# Reading a minibinder's interface with a Panacea domain protein

The target is a Panacea domain-containing protein from Lacticaseibacillus, possibly just one domain of it. All structures and binding effects here are computed, and none is measured.

Target sequence: MDVMKIANWFRVRNYSDMQVDESIDELTQLKLMKLLYFSQGVFLAAYHKRLFDDPILAWNYGPVVKQVHDKYVGKRGIVNDNVPITNADLSDYENINSDEEASAVLEAVDRAYGSMSSSDLVNITHSQTPWKTTPQSGEISTDKIEKYFKDHVVTYG

Starting binder: LKEIEEAFAGISALPDERIVRFLHGGDLATIRVRRIDRRGRTSFDITVKHRGRVLFLHVEDNDRLRRKLPRMARRIVRFLNQ

Co-folded model of the target and the binder:
């Protein structure tokens, strides 16, 4: 599916969380990149297919999806008055929630990683073999991602 | 507001959705609460529309729900009064 719609799912959830919980920080571009990477990895491990078709690149601060980076270049926070939640964003969120497989993975990723700092997520992805074994700026292979998430992240318990 | 209380009344027992329509400041306001059941978990999507504007809130049906309901109510009041 379109990776921008998945990005909007996380943005809408963060928007809602901030409305009712003062301790929730605004989602950053950096954190979004990690959540997208984890979403792809969990989806590959669970369903043996890609959630989105964009390549994931091994950049200095961890995995990156270039289309999403380019959308938010120059912006650290991505859920604010300068990058508002629109009706189209709400529609993307609702449409994804009608997809049982995708919504289950995004919920799980949000629950597992959504409260972690960007710094913690960068450190986590730096320690994992998909990023570590991919040349700087290279594409992290789908096979490496799937194998890692099957072996270390998605379990029956 | 009485309408917000109505929208949230017995929310954990809501079978599908609830729509509360009322006038606020002379304009139609709508509060929609929609139950979502996914893989043994329940959550609610709340959409508030007033004067062409939309507020969206998502909440899990878990042990924090009762604490979050008053916060959501206050946020809805702020939205309607903008």
């Amino acid at each position: 599916m379109d990776v921008m719609k998945i990005a909007n799912w996380f943005r809408v959830r963060n928007y809602s969380d901030m409305q009712v919980d003062e301790s929730i920080d605004e989602l950053t571009q950096l954190k979004l990149m990690k959540l997208l990477y984890f979403s792809q990895g969990v989806f590959l491990a669970a369903y043996h297919k890609r959630l989105f078709d964009d390549p994931i690149l091994a950049w200095n601060y961890g995995p990156v999806v270039k289309q999403v980076h380019d959308k938010y270049v120059g912006k650290r926070g991505i859920v604010n008055d300068n990058v508002p939640i629109t009706n189209a964003d709400l529609s993307d969120y609702e449409n994804i929630n009608s997809d049982e497989e995708a919504s289950a993975v995004l919920e799980a990723v949000d629950r597992a990683y959504g409260s972690m700092s960007s710094s913690d997520l960068v450190n986590i992805t730096h320690s994992q073999t998909p990023w570590k074994t991919t040349p700087q700026s290279g594409e992290i292979s789908t096979d490496k991602i799937e194998k890692y998430f099957k072996d270390h992240v998605v379990t029956y318990g | 507001l009485k309408e917000i209380e109505e929208a949230f009344a017995g929310i954990s027992a809501l079978p599908d959705e609830r729509i509360v329509r009322f006038l606020h400041g002379g304009d139609l306001a709508t509060i929609r609460v929609r139950r979502i059941d996914r893989r043994g978990r329940t959550s609610f999507d709340i959409t508030v529309k007033h004067r062409g504007r939309v507020l969206f809130l998502h909440v899990e049906d878990n042990d924090r729900l009762r604490r979050k309901l008053p916060r959501m109510a206050r946020r809805i009041v702020r939205f309607l009064n903008q």

The 82-residue binder lays its fourth strand against helices of the target. There, binder F56 packs on target V12, L90 and Y93, L57 meets target Q19, and H58 and E60 engage target R13. The binder's second helix covers target Q19 and V20, while binder R38, R39 and R41 reach toward target N97, A104 and R111.

Each design makes one or two swaps in the reference, the best design so far, and is compared with it.

## The fourth strand and nearby arginines

Binder R38 hydrogen-bonds to the backbone of target N97, and F56 rests on target V12, L90 and Y93. How would R38K with F56W change the interaction? It is predicted to weaken it. The design has no reliable placement on the target. Lysine offers fewer hydrogen-bond donors and tryptophan needs more room, so either could be responsible.

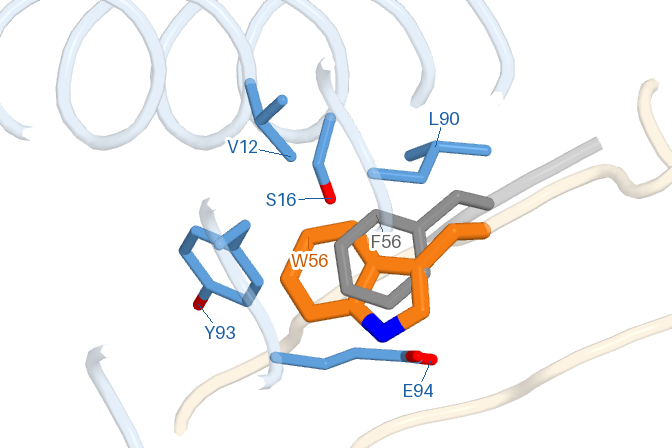
F56W beside target V12, S16, L90, Y93 and E94, with the old side chain gray, the new one orange and target residues blue. Here and below, any dashes link polar atoms that lie close in one sampled model; the text follows the consensus of the predictions, so the two can differ.

Next to F56, binder H58 hydrogen-bonds to target R13 and Y93 and, through the backbone, to S16. Does F56M with H58R improve binding? No, predicted binding is worse. The pose becomes uncertain. Methionine lacks the flat ring, and arginine may bring unwelcome positive charge toward target R13.

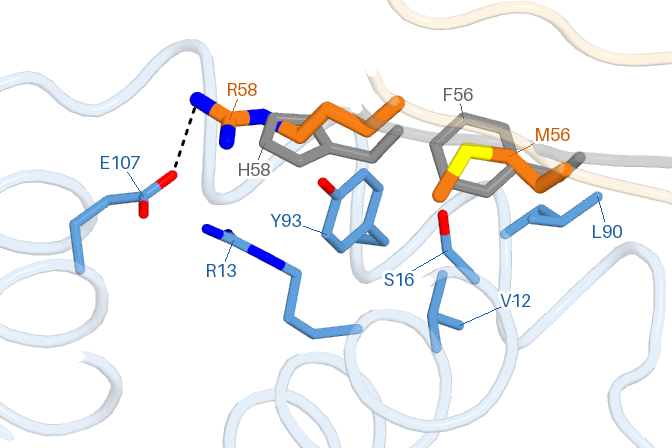
F56M and H58R with target V12, R13, S16, L90, Y93 and E107.

Binder H24 has no steady target contact, while R39 hydrogen-bonds to target Y47 and packs on A104. Is H24Y with R39Q predicted to be an improvement on the reference? No, the two are roughly equal, so the reference stays. Y24 makes no lasting contact either. Q39 loses the hydrogen bond but still lies on A104, suggesting that a fairly long, neutral polar side chain can serve here.

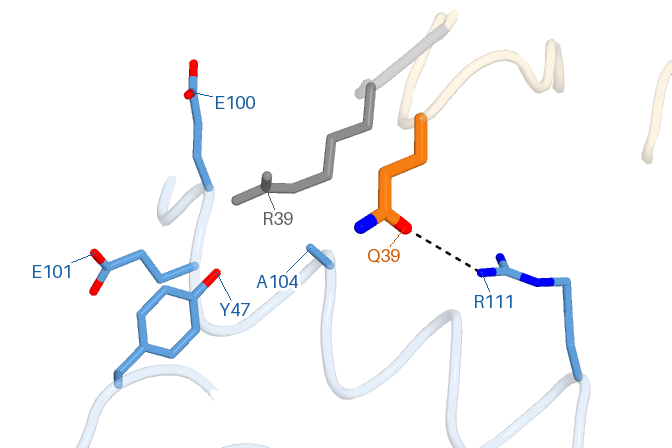
R39Q near target Y47, E100, E101, A104 and R111.

Binder D45 only grazes target Y93 and N97. How would D45M, together with R39A at the contact with target Y47 and A104, change the interaction? It would weaken it, by prediction. No clear binding arrangement emerges. Alanine may be too short to replace arginine's packing, though the methionine could also contribute.

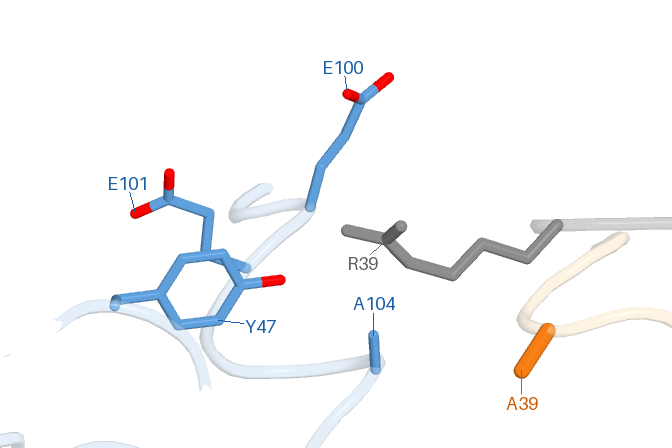
R39A near target Y47, E100, E101 and A104.

Binder I36, on the second strand, makes no persistent contact with the target. Does I36V improve binding? No, it is predicted to be roughly neutral and is not kept. Valine also stays clear of the target, and both branched residues suit a strand.

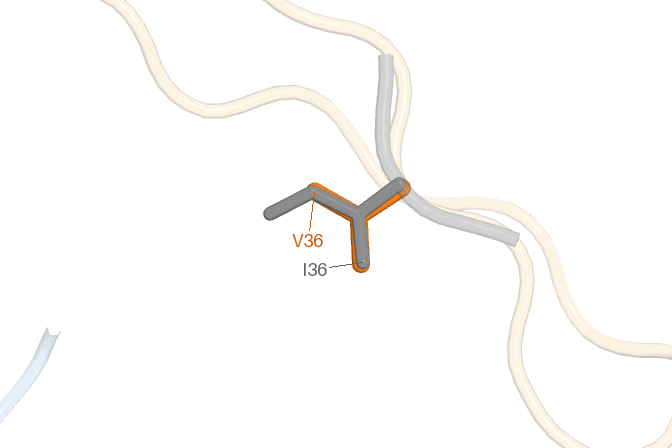
I36V, with no target residue close enough to draw.

Consider again binder R38, bonded to target N97, and F56, on the V12, L90 and Y93 patch. Does the computed comparison put R38Y with F56M ahead of the reference? No, it is a step backward. The binder cannot be placed with confidence. Both designs containing F56M have fallen behind, which casts suspicion on losing the ring, but each carries a second swap.

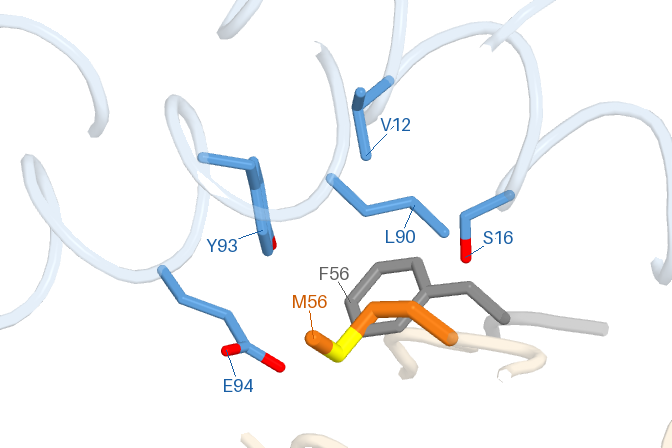
F56M among target V12, S16, L90, Y93 and E94.

## The second helix and its surroundings

Binder K49 has no steady partner on the target, and M72 packs on target V20. How would K49R with M72A change the interaction? It is predicted to strengthen it, and this design becomes the reference.

R49 makes no steady contact yet, and A72 just brushes V20. Binder V59 and K68 now pack on V20, and V54 on target L90, while H58 loses its hydrogen bonds to target R13 and Y93. A smaller residue at 72 may let its neighbors settle around V20, although the two swaps are not tested separately.

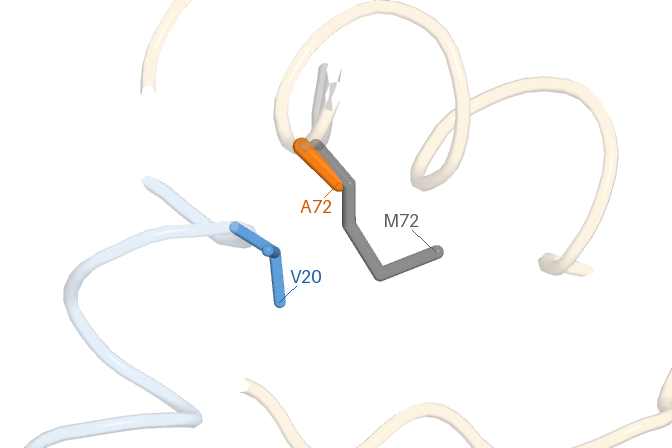
M72A next to target V20.

Binder H58 now packs on target R13 and keeps its backbone hydrogen bond to S16. Does H58R alone improve binding? No, it makes predicted binding worse. Arginine retains both contacts and adds a salt bridge to target E107, but it puts positive charge beside R13, and binder R38 loses a hydrogen bond to target S103. Repulsion and that lost bond plausibly outweigh the new bridge.

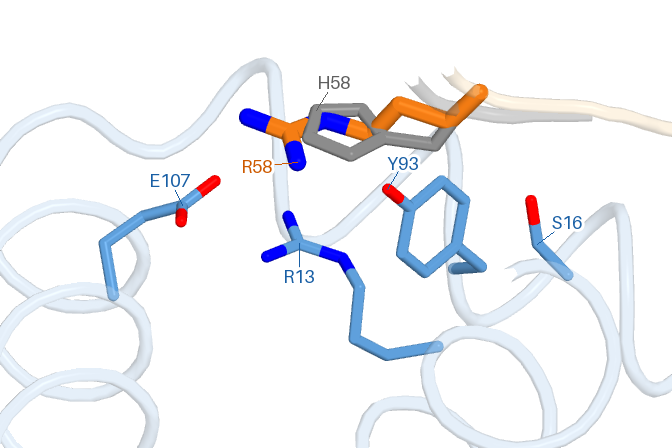
H58R with target R13, S16, Y93 and E107.

Binder A72 scarcely reaches target V20, and V77 has no regular target contact. Is A72F with V77I predicted to beat the reference? No, it falls behind.

F72 packs on V20, and I77 stays out of contact. Binder H58 regains its bonds to target R13 and Y93, and D45 also bonds to Y93. However, binder V59 and K68 leave V20, and K68 leaves target D21. This resembles the arrangement with M72, suggesting that bulk at 72 displaces more useful packing.

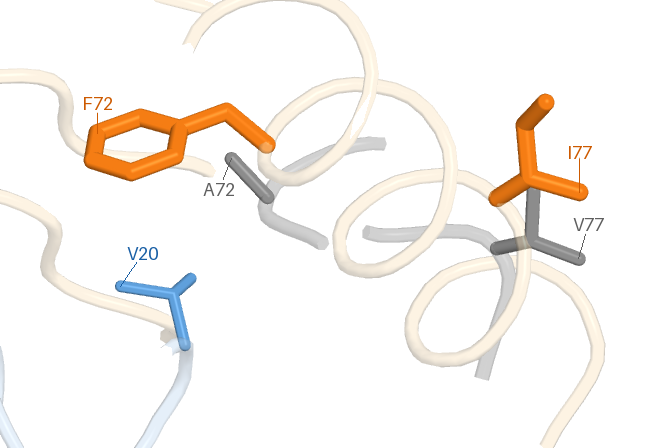
A72F and V77I, with target V20.

Binder D27, on the second strand, does not steadily touch the target. How would D27E change the interaction? It likely wouldn't change predicted binding, and the reference stands. Glutamate keeps the charge and likewise finds no partner.

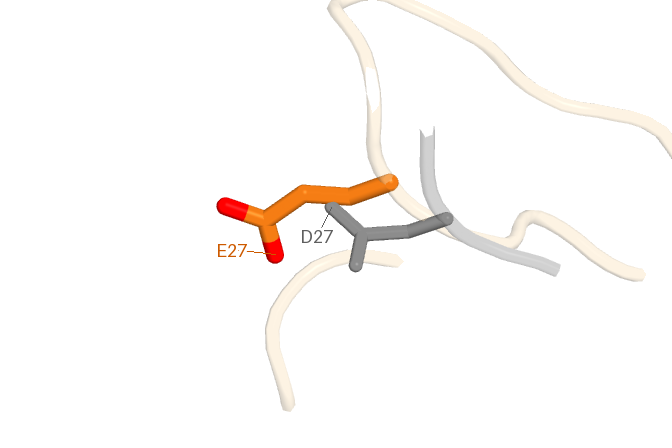
D27E, with no target residue near enough to show.

## The strands and the target's helical face

Binder F56 now packs on target S16 as well as V12, L90 and Y93, and R75 hydrogen-bonds to and packs on target Q19. Does F56I with R75E improve binding? No, predicted binding is far worse. The design has no dependable pose. Isoleucine may cover the patch poorly, while glutamate is shorter than arginine and cannot donate the same hydrogen bond.

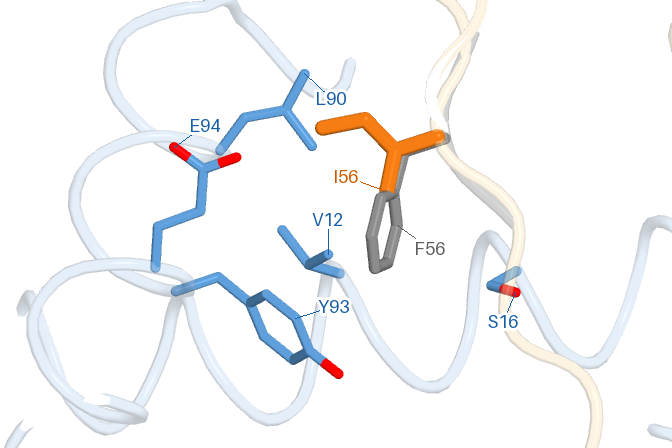
F56I laid onto the earlier design's pose, with target V12, S16, L90, Y93 and E94.

Binder R38 packs on target N97 and hydrogen-bonds to its backbone and to S103, while F56 covers its usual patch. Is R38L with F56G an improvement in the predictions? No, it is a large step backward. The binder's position becomes unresolved. Leucine's side chain cannot hydrogen-bond and glycine has none to pack, so two anchors probably go at once.

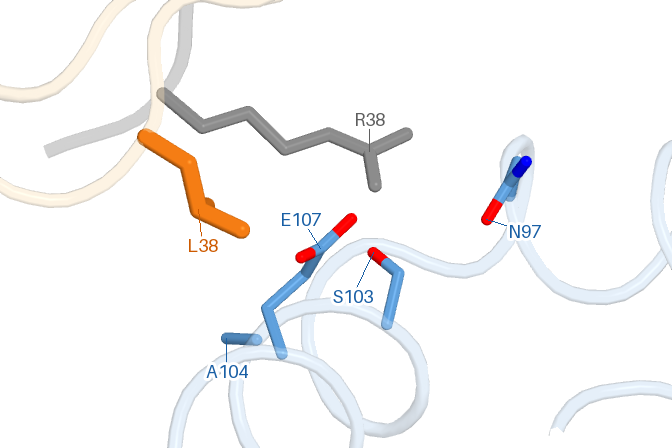
R38L near target N97, S103, A104 and E107.

Binder V59 packs on target V20. How would V59I change the interaction? It is expected to strengthen it, and this design is the new reference. I59 only skims V20, binder F56 loses contact with target S16, and K68 with target D21. These contacts do not explain the gain, though the extra carbon might improve packing within the binder.

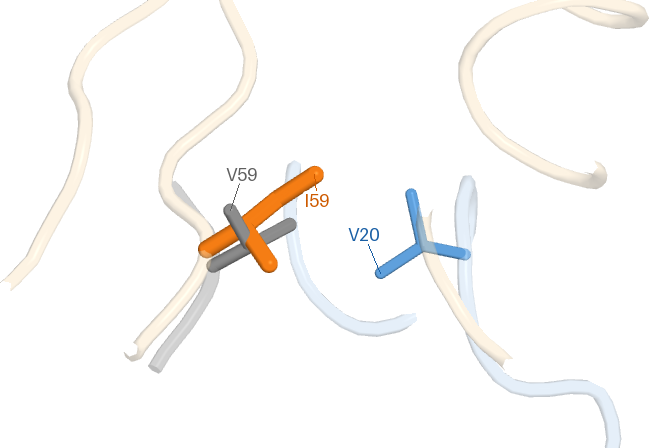
V59I beside target V20.

Binder R41 lies against target R111, another positive residue, and L57 packs on target Q19. Does R41Q with L57I improve binding? Yes, according to the prediction, and both swaps join the reference.

Q41 has no steady target contact, while I57 reaches both Q19 and V20. Binder F56 regains target S16, and E60 forms a salt bridge with target R111. Relief of repulsion and broader hydrophobic packing could each help.

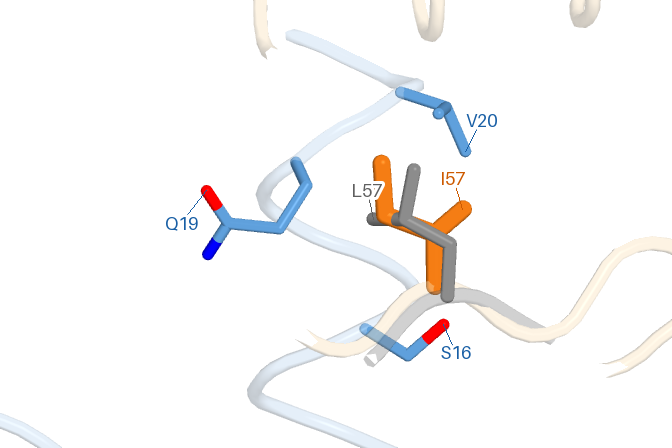
L57I with target S16, Q19 and V20.

## The rim and outlying positions

Binder R49 by now hydrogen-bonds to target N87, and R67 lightly touches target V20. Is R49L with R67S predicted to improve on the reference? No, it is a long way behind. No trustworthy pose results. Leucine cannot keep the N87 bond, which may matter, but serine also removes length and charge from the helix.

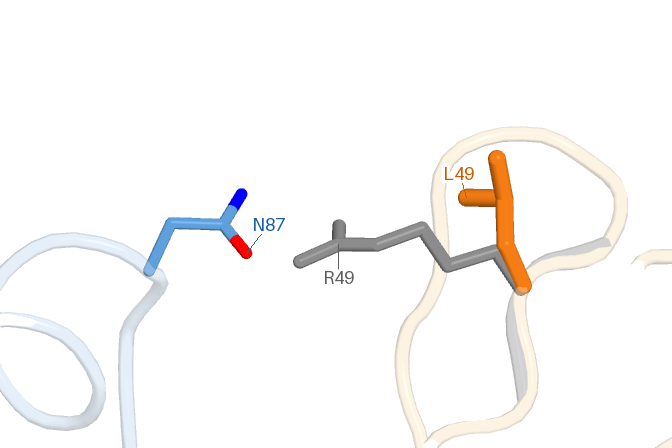
R49L laid onto the earlier design's pose, beside target N87.

Binder S12, in a loop, has no steady target contact, and K68 packs on target V20. How would S12Q with K68F change the interaction? It is predicted to strengthen it greatly, making this the reference.

Q12 remains out of contact, while F68 packs on both V20 and target D21. Binder E60 loses its bridge to target R111. A broad ring over the hydrophobic V20 is the likelier source of the gain, though no design isolates it.

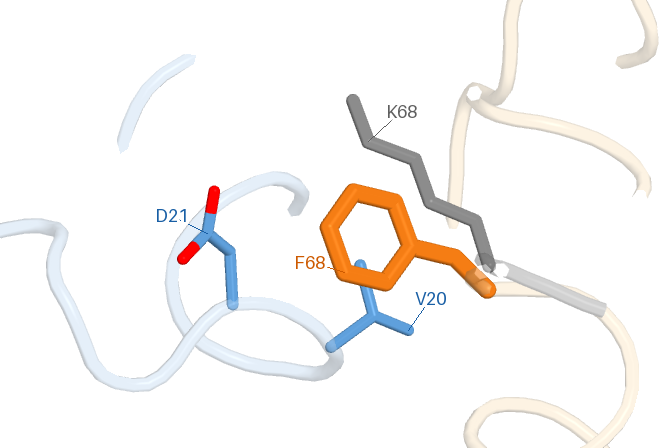
K68F against target V20 and D21.

Binder R39 now forms a salt bridge with target E100 and packs on A104. Does R39V improve binding? No, it makes predicted binding much worse. Valine holds neither contact. Since glutamine was tolerated in an earlier design and still reached A104, length and polarity may matter more than charge alone.

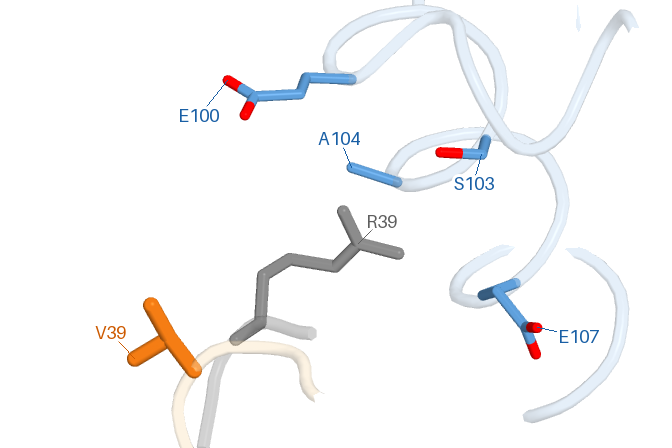
R39V near target E100, S103, A104 and E107.

Binder T30, on the second strand, has no consistent target contact. Is T30S predicted to be an improvement? No, it is a step backward. Serine makes no steady contact either, so the interface offers no explanation. Threonine's stronger preference for strands may help support the fold.

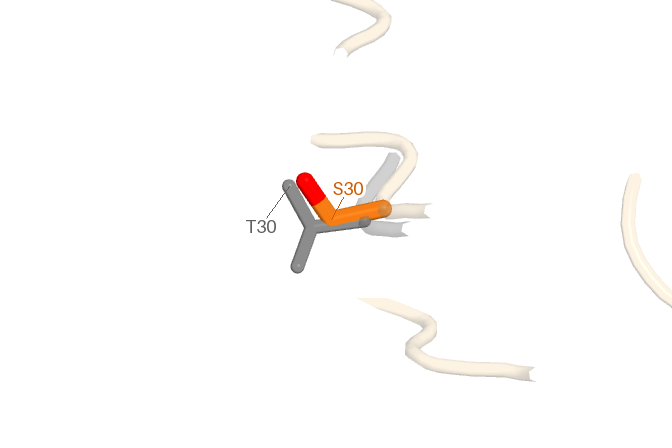
T30S, with no target residue within drawing range.

Neither binder L1, at the chain's start, nor D63, in the second helix, steadily touches the target. How would L1F with D63A change the interaction? It would weaken it sharply, as computed. Neither new residue gains a steady contact, and the only addition is binder V54 packing on target L90. That leaves the loss unexplained by contacts.

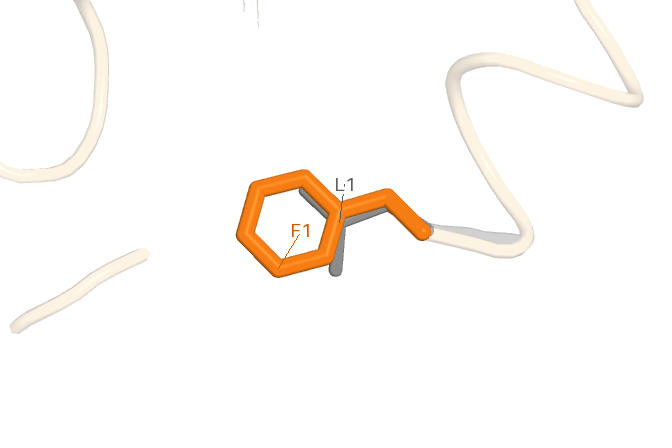
L1F, with no target residue close enough to appear.

## What the target wants from a binder

The best design overall carries S12Q, R41Q, K49R, L57I, V59I, K68F and M72A. It is predicted to bind far better than the start, with a confidently modelled interface.

Final binder: LKEIEEAFAGIQALPDERIVRFLHGGDLATIRVRRIDRRGQTSFDITVRHRGRVLFIHIEDNDRLRRFLPRAARRIVRFLNQ

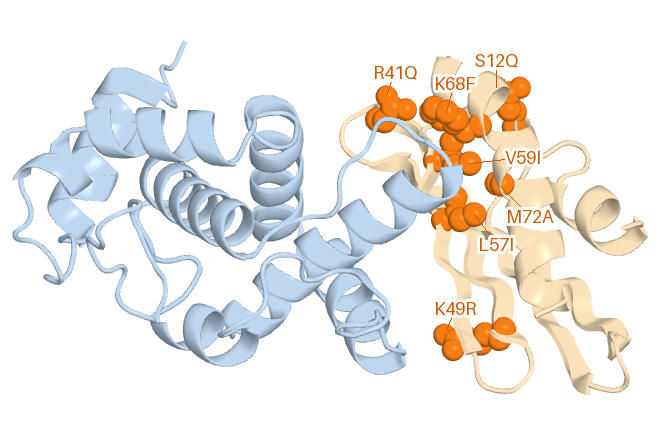
The whole final complex, with the target pale blue, the binder pale orange and side chains that differ from the start as orange spheres.

The predictions favor a hydrophobic center. Binder F56 covers target V12, S16, L90 and Y93, and every design replacing it fares worse, although always alongside another swap. L55 packs on target Y15 and Q19. Around target V20, the favored set is branched isoleucines at binder 57 and 59, an aromatic ring at 68 and a small residue at 72.

At the rim, the modelled interface relies on long polar side chains. Binder R38 bonds to target N97 and S103, R49 to N87, R71 to the V20 backbone and R75 to Q19. Binder R32, R39 and R64 form salt bridges with target E94, E100 and D21, respectively.

Near the target's own arginines, R13 and R111, the predictions favor histidine at binder 58 and neutral glutamine at 41 over more positive charge. They also argue against short hydrophobic residues at 39, bulk at 72, and assuming that a position without target contacts, such as T30, is free to change.